Substitutions in a nanobody against a bacterial peptide methionine sulfoxide reductase

The target was a bacterial peptide methionine sulfoxide reductase, with the sequence MASGPKPQYLLRLDELTDGYSVVLYGNKKWGATKTTFTGGRSTKFYAEALDGSDFISLNLYRTRNGPKLKPCEMPAEKVIDFLKNYICFDQP

The starting nanobody, numbered sequentially rather than by an antibody scheme, was QVQLQESGGGLVQAGGSLRLSCAVSGITISIYALYWYRQAPGKQRELVAIINSLSLIGYADSAKGRFTISRDNTKNTVYLQMDNLKPEDTAVYYCNASRLYDDYWGQGTQVTVSS

Folding the sequences together gives this model.
């Protein structure tokens, strides 16, 4: 592991604003919702392809032993790939 | 051995331009999400630009209209063209290549913009 900051997928999660936004992932638009609880110690993230074909869901808990990524009944690789590859959609 | 080596930084007057390069060895960048981040003294590292594994491009608000990320898969290199530079752009610029559990950072290159 590089000696830089926290895992890159956590930077990407933090870069989204709380609330609803539209992002691009896998050549599709996704509606993404990020909700932060307990002063930022707990985050729920849910995103769904706008064509209805797929979704991702995860919780993140910031604990004394570091962050804990909890995918919701899906592989961690699925949610990590989303976080590392989404592009914020910015309509003119 | 994966190595990311940034270059192209330096001192430039406000309004000037710089082109950063990140030469990558040990992986093939075409399947990675590629990033430029920057970190000014006393501040957190912040996203500047991304070109993801499907070549979709995104920019931070501070970079839109002034900076351009690109890549050359044949040279295994990612670039950041920075135009109309401002003193607020002064920072160490880092490239990052990320895929699943792979998380590779360069050592950074200093960009200093004088007024």
């Amino acid at each position: 592991m590089a000696s830089g900051p926290k895992p890159q997928y956590l930077l990407r999660l933090d870069e989204l604003t709380d609330g609803y936004s539209v992002v691009l992932y896998g050549n599709k638009k996704w509606g993404a919702t990020k909700t932060t609880f307990t002063g930022g110690r707990s985050t729920k993230f849910y995103a769904e392809a706008l064509d209805g074909s797929d979704f991702i869901s995860l919780n993140l808990y910031r604990t004394r032993n570091g962050p804990k990524l909890k995918p919701c009944e899906m592989p961690a690789e699925k949610v990590i790939d989303f976080l590392k590859n989404y592009i914020c959609f910015d309509q003119p | 051995q994966v190595q990311l080596q940034e270059s192209g930084g330096g001192l430039v007057q406000a309004g000037g331009s710089l082109r950063l390069s990140c030469a990558v060895s040990g992986i093939t960048i075409s399947i990675y999400a590629l990033y430029w981040y920057r970190q000014a003294p006393g501040k957190q590292r912040e996203l500047v630009a991304i070109i993801n594994s499907l070549s979709l491009i995104g920019y931070a608000d501070s970079a839109k209209g002034r900076f351009t990320i690109s890549r050359d898969n044949t040279k295994n290199t990612v670039y950041l063209q920075m135009d109309n530079l401002k003193p607020e752009d002064t920072a160490v610029y880092y490239c990052n290549a990320s895929r699943l559990y792979d998380d590779y950072w360069g050592q950074g290159t200093q960009v200093t913009v004088s007024s």

All structures and binding effects described here were computed, not measured.

The first mutant carried tyrosine in place of Arg99 in CDR3, and computationally it bound more favorably than the starting design. Both side chains only grazed target Lys84, so the contacts did not explain the gain, although removing a positive charge near that lysine may have helped. This mutant became the baseline.

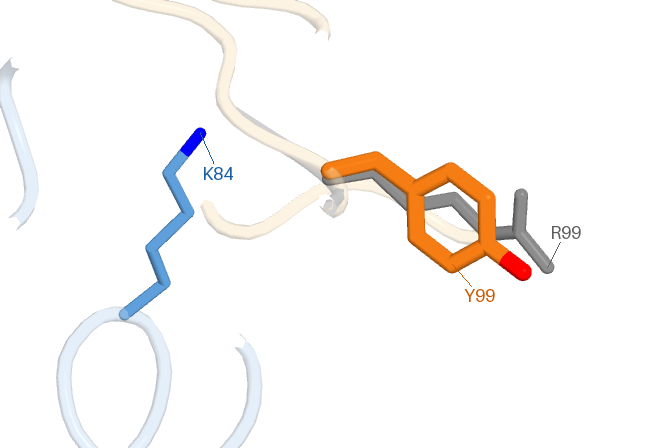
Tyrosine in place of Arg99 near target Lys84, with the old side chain gray, the new one orange and target residues blue. In every panel, a dashed line is a polar contact in that particular model; the text goes by what most predictions agree on, which may be fewer bonds.

Histidine in place of Leu54, lysine in place of Tyr99 and glycine in place of Leu100 together likely lost to the baseline by a wide margin. His54 in CDR2 kept the contact with target Gly26 and reached Asn27. Gly100 hydrogen-bonded through its backbone to target Asp81 and Lys84, but lacked the side chain that had rested against Glu77. Lys99 returned a positive charge near target Lys84, and binder Tyr35 lost Gln8 and Arg12 while gaining Asn85. No single substitution could be blamed, and none was kept.

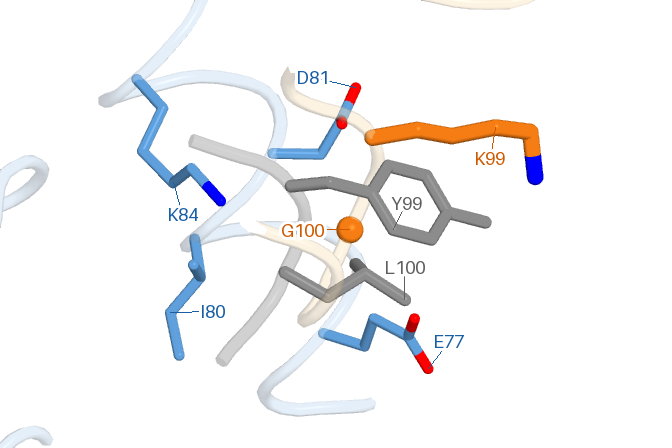
Glycine in place of Leu100 and lysine in place of Tyr99, with target Glu77, Ile80, Asp81 and Lys84.

With lysine in place of Ser53 in CDR2, predicted binding was indistinguishable from the baseline. The backbone hydrogen bond to target Asn85 survived, while the serine's side-chain bond to that residue gave way to packing and a salt bridge with Asp81. One polar interaction had apparently paid for another, and the baseline stood.

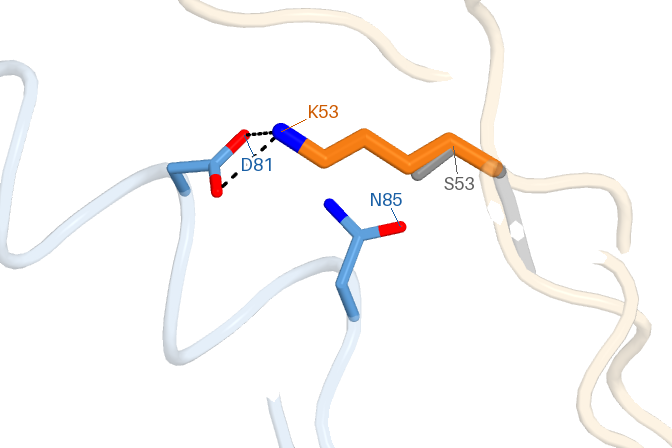
Lysine in place of Ser53, with target Asp81 and Asn85.

Asparagine in place of Ser53, tryptophan in place of Ser98 and glutamine in place of Leu100 left the modelled hold on the target far looser. The mutant could not be placed reliably, so its contacts were unknown. In the baseline, Ser98 lay against target Lys84 and hydrogen-bonded to Gln8. An indole may have been too large for that space, but the other substitutions also altered residues touching Asn85 and Glu77. All three were discarded.

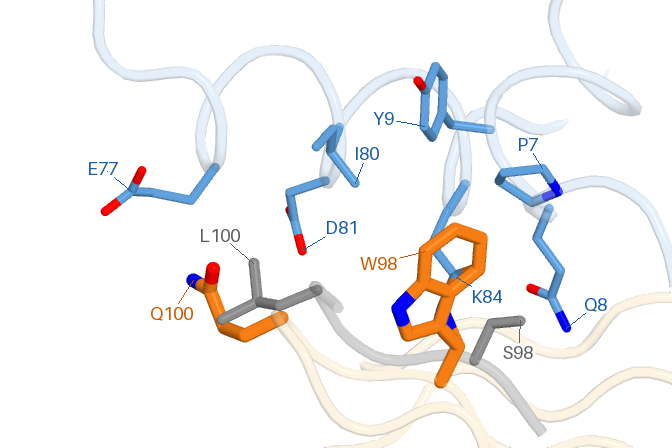
Tryptophan in place of Ser98 and glutamine in place of Leu100, with target residues including Gln8, Glu77 and Lys84.

For glycine in place of Tyr35, phenylalanine in place of Gly58 and serine in place of Tyr99, the model suggested severely hindered recognition. No dependable complex emerged, and the baseline stayed. Tyr35 in CDR1 had linked two target helices, lying against and hydrogen-bonding to Gln8 and Arg12 while also bonding to the backbone of Lys84. Because positions 58 and 99 had touched the target only lightly, losing that ring was a plausible, though untested, cause.

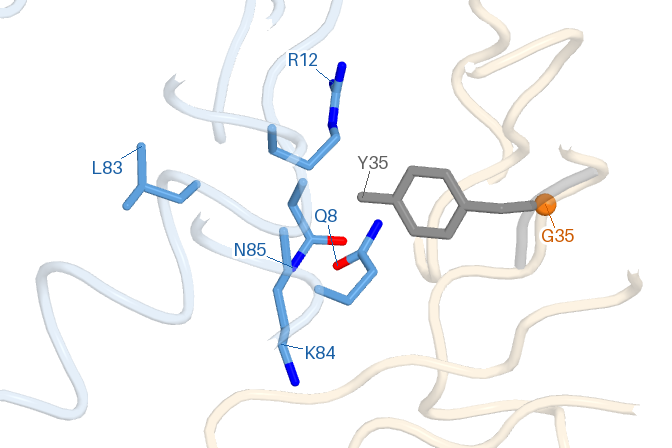
Glycine in place of Tyr35, overlaid on the earlier pose, with target Gln8, Arg12, Lys84 and Asn85.

Computationally, the binder carrying tyrosine in place of Ile57 bound comparably to the baseline. Either side chain at this CDR2 position merely brushed target Ile87, so the ring found little to do. Binder Tyr37 gained some packing against Glu15, but the substitution was not retained.

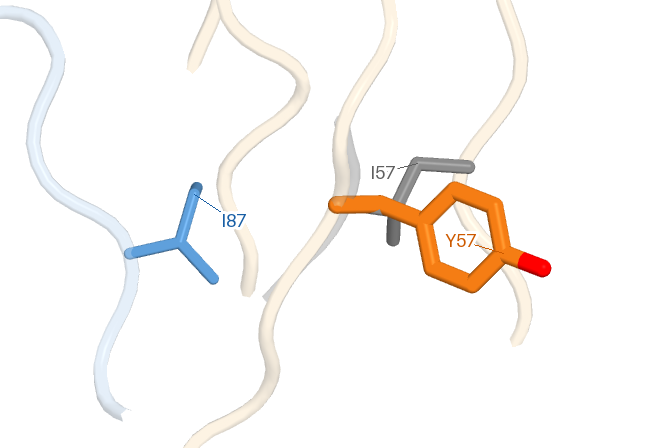
Tyrosine in place of Ile57, with target Ile87.

A mutant with lysine in place of Ser53, tyrosine in place of Leu56 and glycine in place of Ser98 likely beat the baseline on binding. Lys53 again paired with target Asp81. Where Leu56 had skimmed Asn27 and Ile87, the broader Tyr56 lay against Asn27 and the strand residue Leu24. Gly98 gave up the hydrogen bond to target Gln8, which binder Asn96 now touched, and binder Tyr35 and Tyr101 lost hydrogen bonds too. Since Lys53 alone had been neutral, the gain presumably needed at least one of its companions. All three entered the baseline.

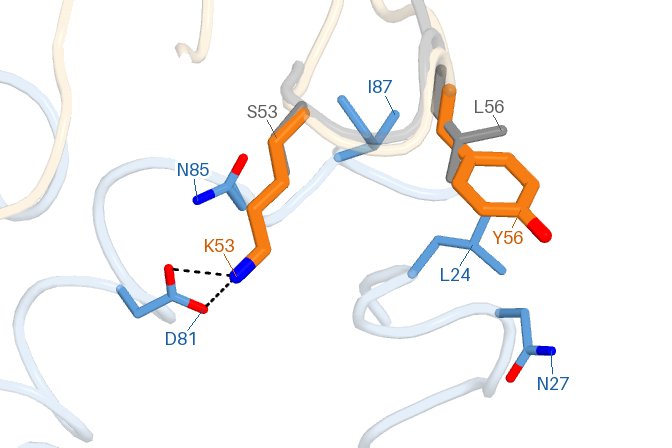
Lysine in place of Ser53 and tyrosine in place of Leu56, with target Leu24, Asn27, Asp81, Asn85 and Ile87.

Arginine in place of Tyr35, alanine in place of Ile57 and histidine in place of Tyr101 gave a binder that was probably far looser than the baseline. Its position on the target was uncertain, and it was dropped. Arg35 would have brought a positive charge between target Arg12 and Lys84, while His101 offered a smaller, more polar ring where tyrosine had covered Glu77 and Ile80. Either could have mattered more than trimming the peripheral Ile57.

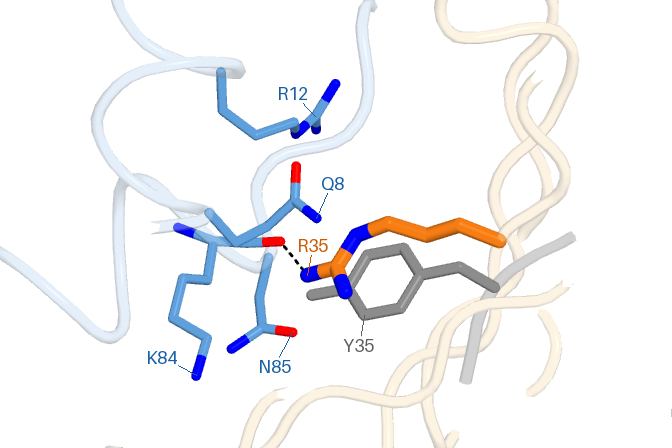
Arginine in place of Tyr35, with target Gln8, Arg12, Lys84 and Asn85.

Tryptophan in place of Leu100 left the predicted grip on the target much weaker, with no trustworthy bound arrangement. Leucine had rested against target Glu77 while its backbone hydrogen-bonded to Lys84. This time the substitution stood alone, suggesting that a bulky indole could not fit against the helix without displacing CDR3. Leu100 stayed.

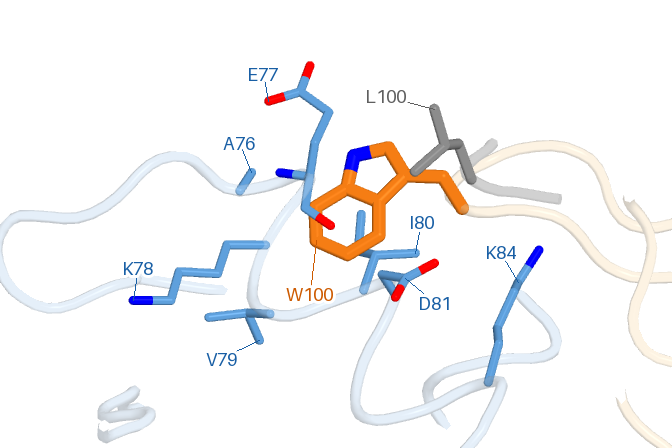
Tryptophan in place of Leu100, overlaid on the earlier pose, with target residues including Glu77, Ile80 and Lys84.

The model suggested that histidine in place of Asp103 greatly hindered recognition, and it settled on no clear complex. This CDR3 aspartate had lain against target Gln8 and hydrogen-bonded to its backbone. Backbone amides at the start of a helix often favor a small carboxylate, and histidine probably matched neither its shape nor its charge. Asp103 was kept.

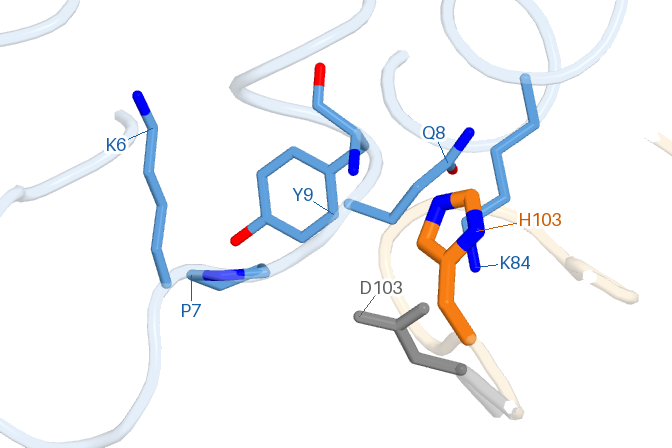
Histidine in place of Asp103, overlaid on the earlier pose, with target Pro7, Gln8, Lys84 and neighbors.

Computationally, the binder carrying tyrosine in place of Asn52 bound far less favorably than the baseline and found no reliable position. The CDR2 asparagine had nestled against target Asn85 and Ile87, hydrogen-bonding to the Asn85 backbone. A long aromatic side chain probably could neither fit there nor reproduce that bond, and it was rejected.

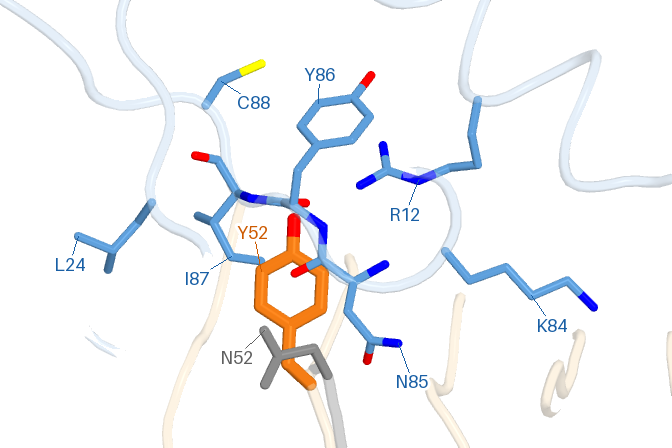
Tyrosine in place of Asn52, overlaid on the earlier pose, with target residues including Asn85, Tyr86 and Ile87.

Against the baseline, tyrosine in place of Gly98 likely lost heavily, again without a credible complex. Glycine had made only slight contact with target Lys84, but slight contact need not mean spare room. Serine and glycine had both been accommodated, whereas both mutants with an aromatic residue here fared poorly, pointing to a cramped site. Gly98 remained.

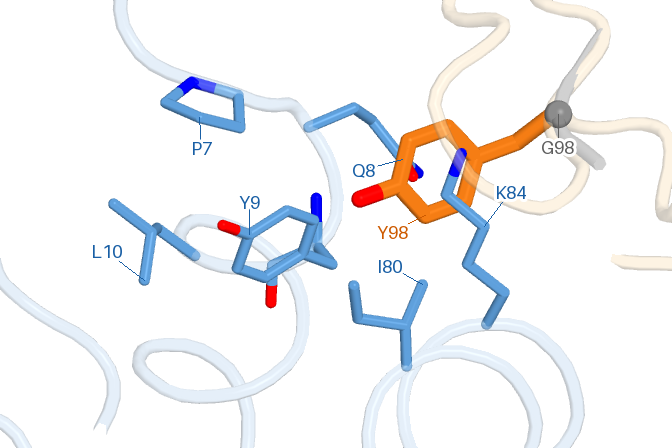
Tyrosine in place of Gly98, overlaid on the earlier pose, with target residues including Gln8, Ile80 and Lys84.

With lysine in place of Tyr35, leucine in place of Asn52 and glycine in place of Leu100, binding was probably much looser, and the bound structure was unresolved. Neither Lys35 nor Leu52 was likely to preserve the bonds to the target backbone at Lys84 and Asn85, and Gly100 had no side chain to offer Glu77. These effects could not be separated, and the baseline was unchanged.

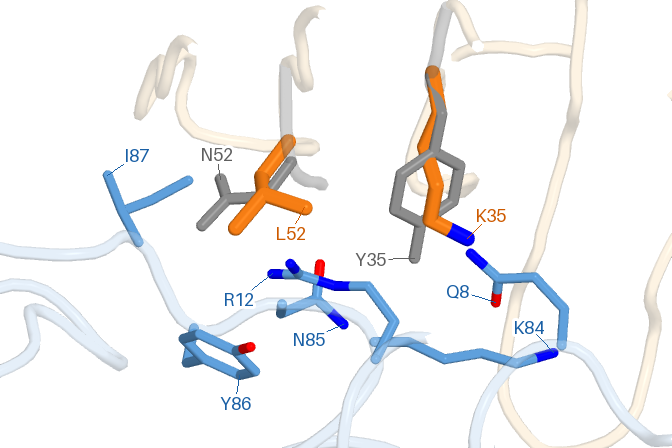
Leucine in place of Asn52 and lysine in place of Tyr35, overlaid on the earlier pose, with target Gln8, Arg12, Lys84, Asn85 and Ile87.

Threonine in place of Asn96, at the base of CDR3, left the predicted hold tighter. Threonine touched target Gln8 less than asparagine had, and binder Trp105 lost its contact with that residue. However, binder Tyr101 regained its hydrogen bond to Glu77, and Asp103 formed a salt bridge with Lys84. The benefit therefore seemed indirect, perhaps from a better-seated loop. This mutant became the baseline.

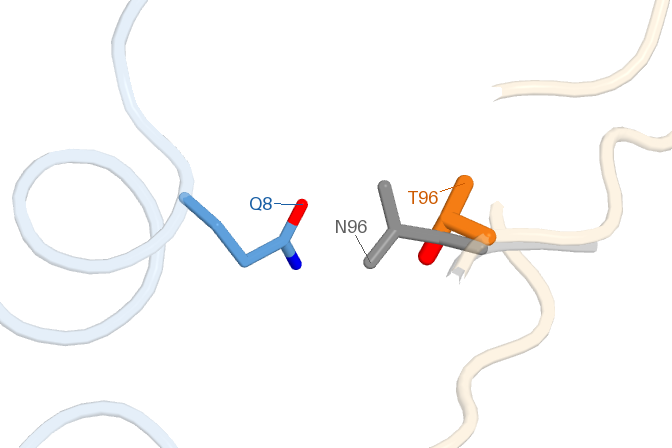
Threonine in place of Asn96, with target Gln8.

The model suggested that restoring leucine in place of Tyr56 had little effect on recognition. Packing against target Leu24 and Asn27, and a hydrogen bond to Asn27, gave way to glancing contacts with Asn27 and Ile87. Tyr56 was retained, but its extra contacts appeared dispensable in this background.

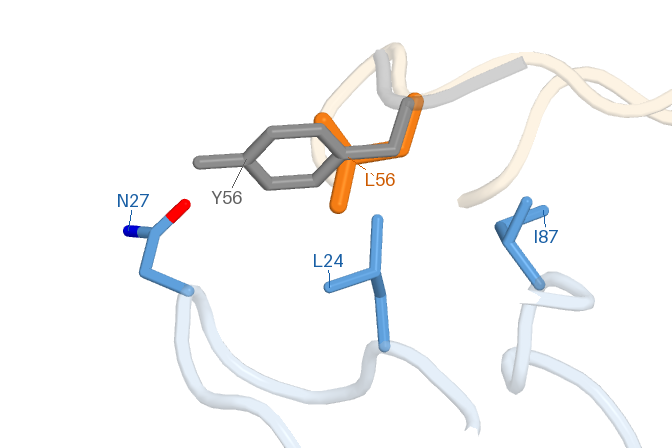
Leucine in place of Tyr56, with target Leu24, Asn27 and Ile87.

Computationally, the binder carrying aspartate in place of Tyr35, serine in place of Asn52 and phenylalanine in place of Tyr101 bound far less favorably. It shifted on the target, none of the new residues kept a stable contact, and framework Tyr37 lost target Gln8 and Glu15. Phe101 lacked the hydroxyl that could bond to Glu77, while Asp35 and Ser52 may have been too short to reach the old partners. The combination was discarded with the blame undivided.

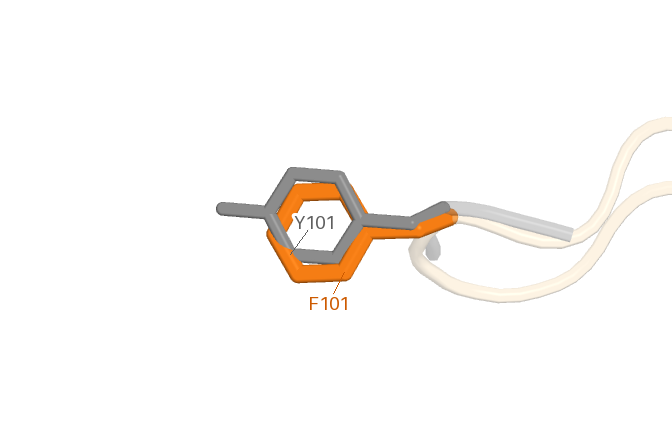
Phenylalanine in place of Tyr101, with the old binder overlaid on the new pose and no target residue near enough to draw.

Against the baseline, serine in place of Gly58 likely tied. The serine only skimmed target Ile87 and Cys88, while binder Tyr37 lost contact with Leu11 and Tyr101 lost its hydrogen bond to Glu77. This edge of CDR2 seemed to tolerate a small side chain without rewarding it, and glycine stayed.

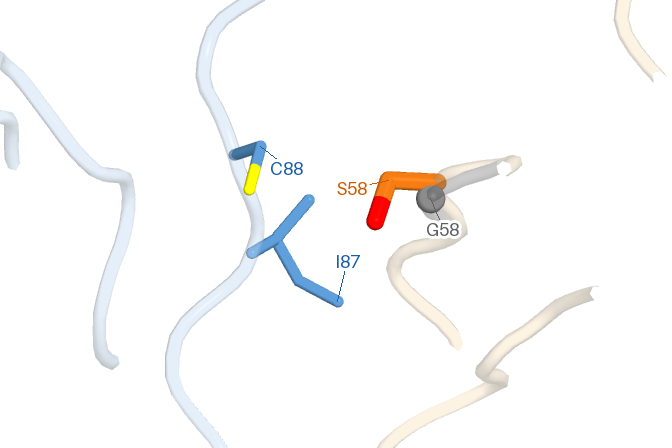
Serine in place of Gly58, with target Ile87 and Cys88.

The best design thus carried Lys53, Tyr56, Thr96, Gly98 and Tyr99. It had a confidently modelled interface and was predicted to bind far better than the starting nanobody. Its sequence was QVQLQESGGGLVQAGGSLRLSCAVSGITISIYALYWYRQAPGKQRELVAIINKLSYIGYADSAKGRFTISRDNTKNTVYLQMDNLKPEDTAVYYCTAGYLYDDYWGQGTQVTVSS

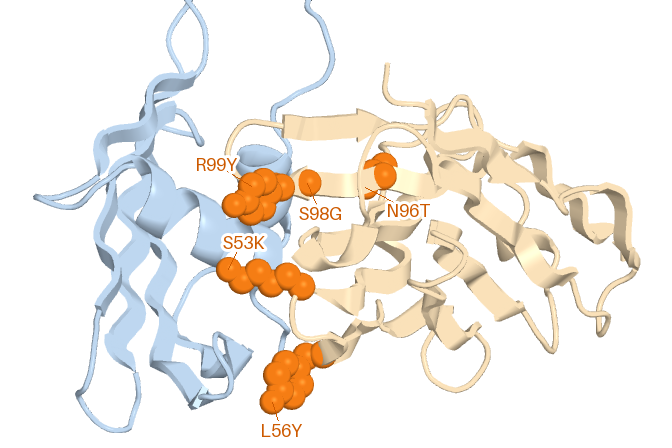
The final complex, with the target pale blue, the binder pale orange and side chains that differ from the start as orange spheres.

The predictions favored a binder spanning the target helices that carry Gln8 and Lys84. Single substitutions supported a compact hydrogen-bonding amide at binder position 52 for target Asn85, a moderate aliphatic side chain at 100 for Glu77, and a carboxylate at 103 for the Gln8 backbone and Lys84. Tyr35, between the helices, and Tyr101, over Glu77 and Ile80, also appeared important, although they were only replaced in combinations. Framework Tyr37, Leu47 and Trp105 covered target Gln8, Leu11 and Glu15 between them, but were never varied.

Away from these anchors, the predictions favored tyrosine over arginine at 99, threonine over asparagine at 96 and a very small residue at 98, while positions 53 and 56 to 58 allowed some variety. The changes to avoid were bulky rings at 52, 98 and 100, histidine at 103 and, less certainly, any replacement of Tyr35.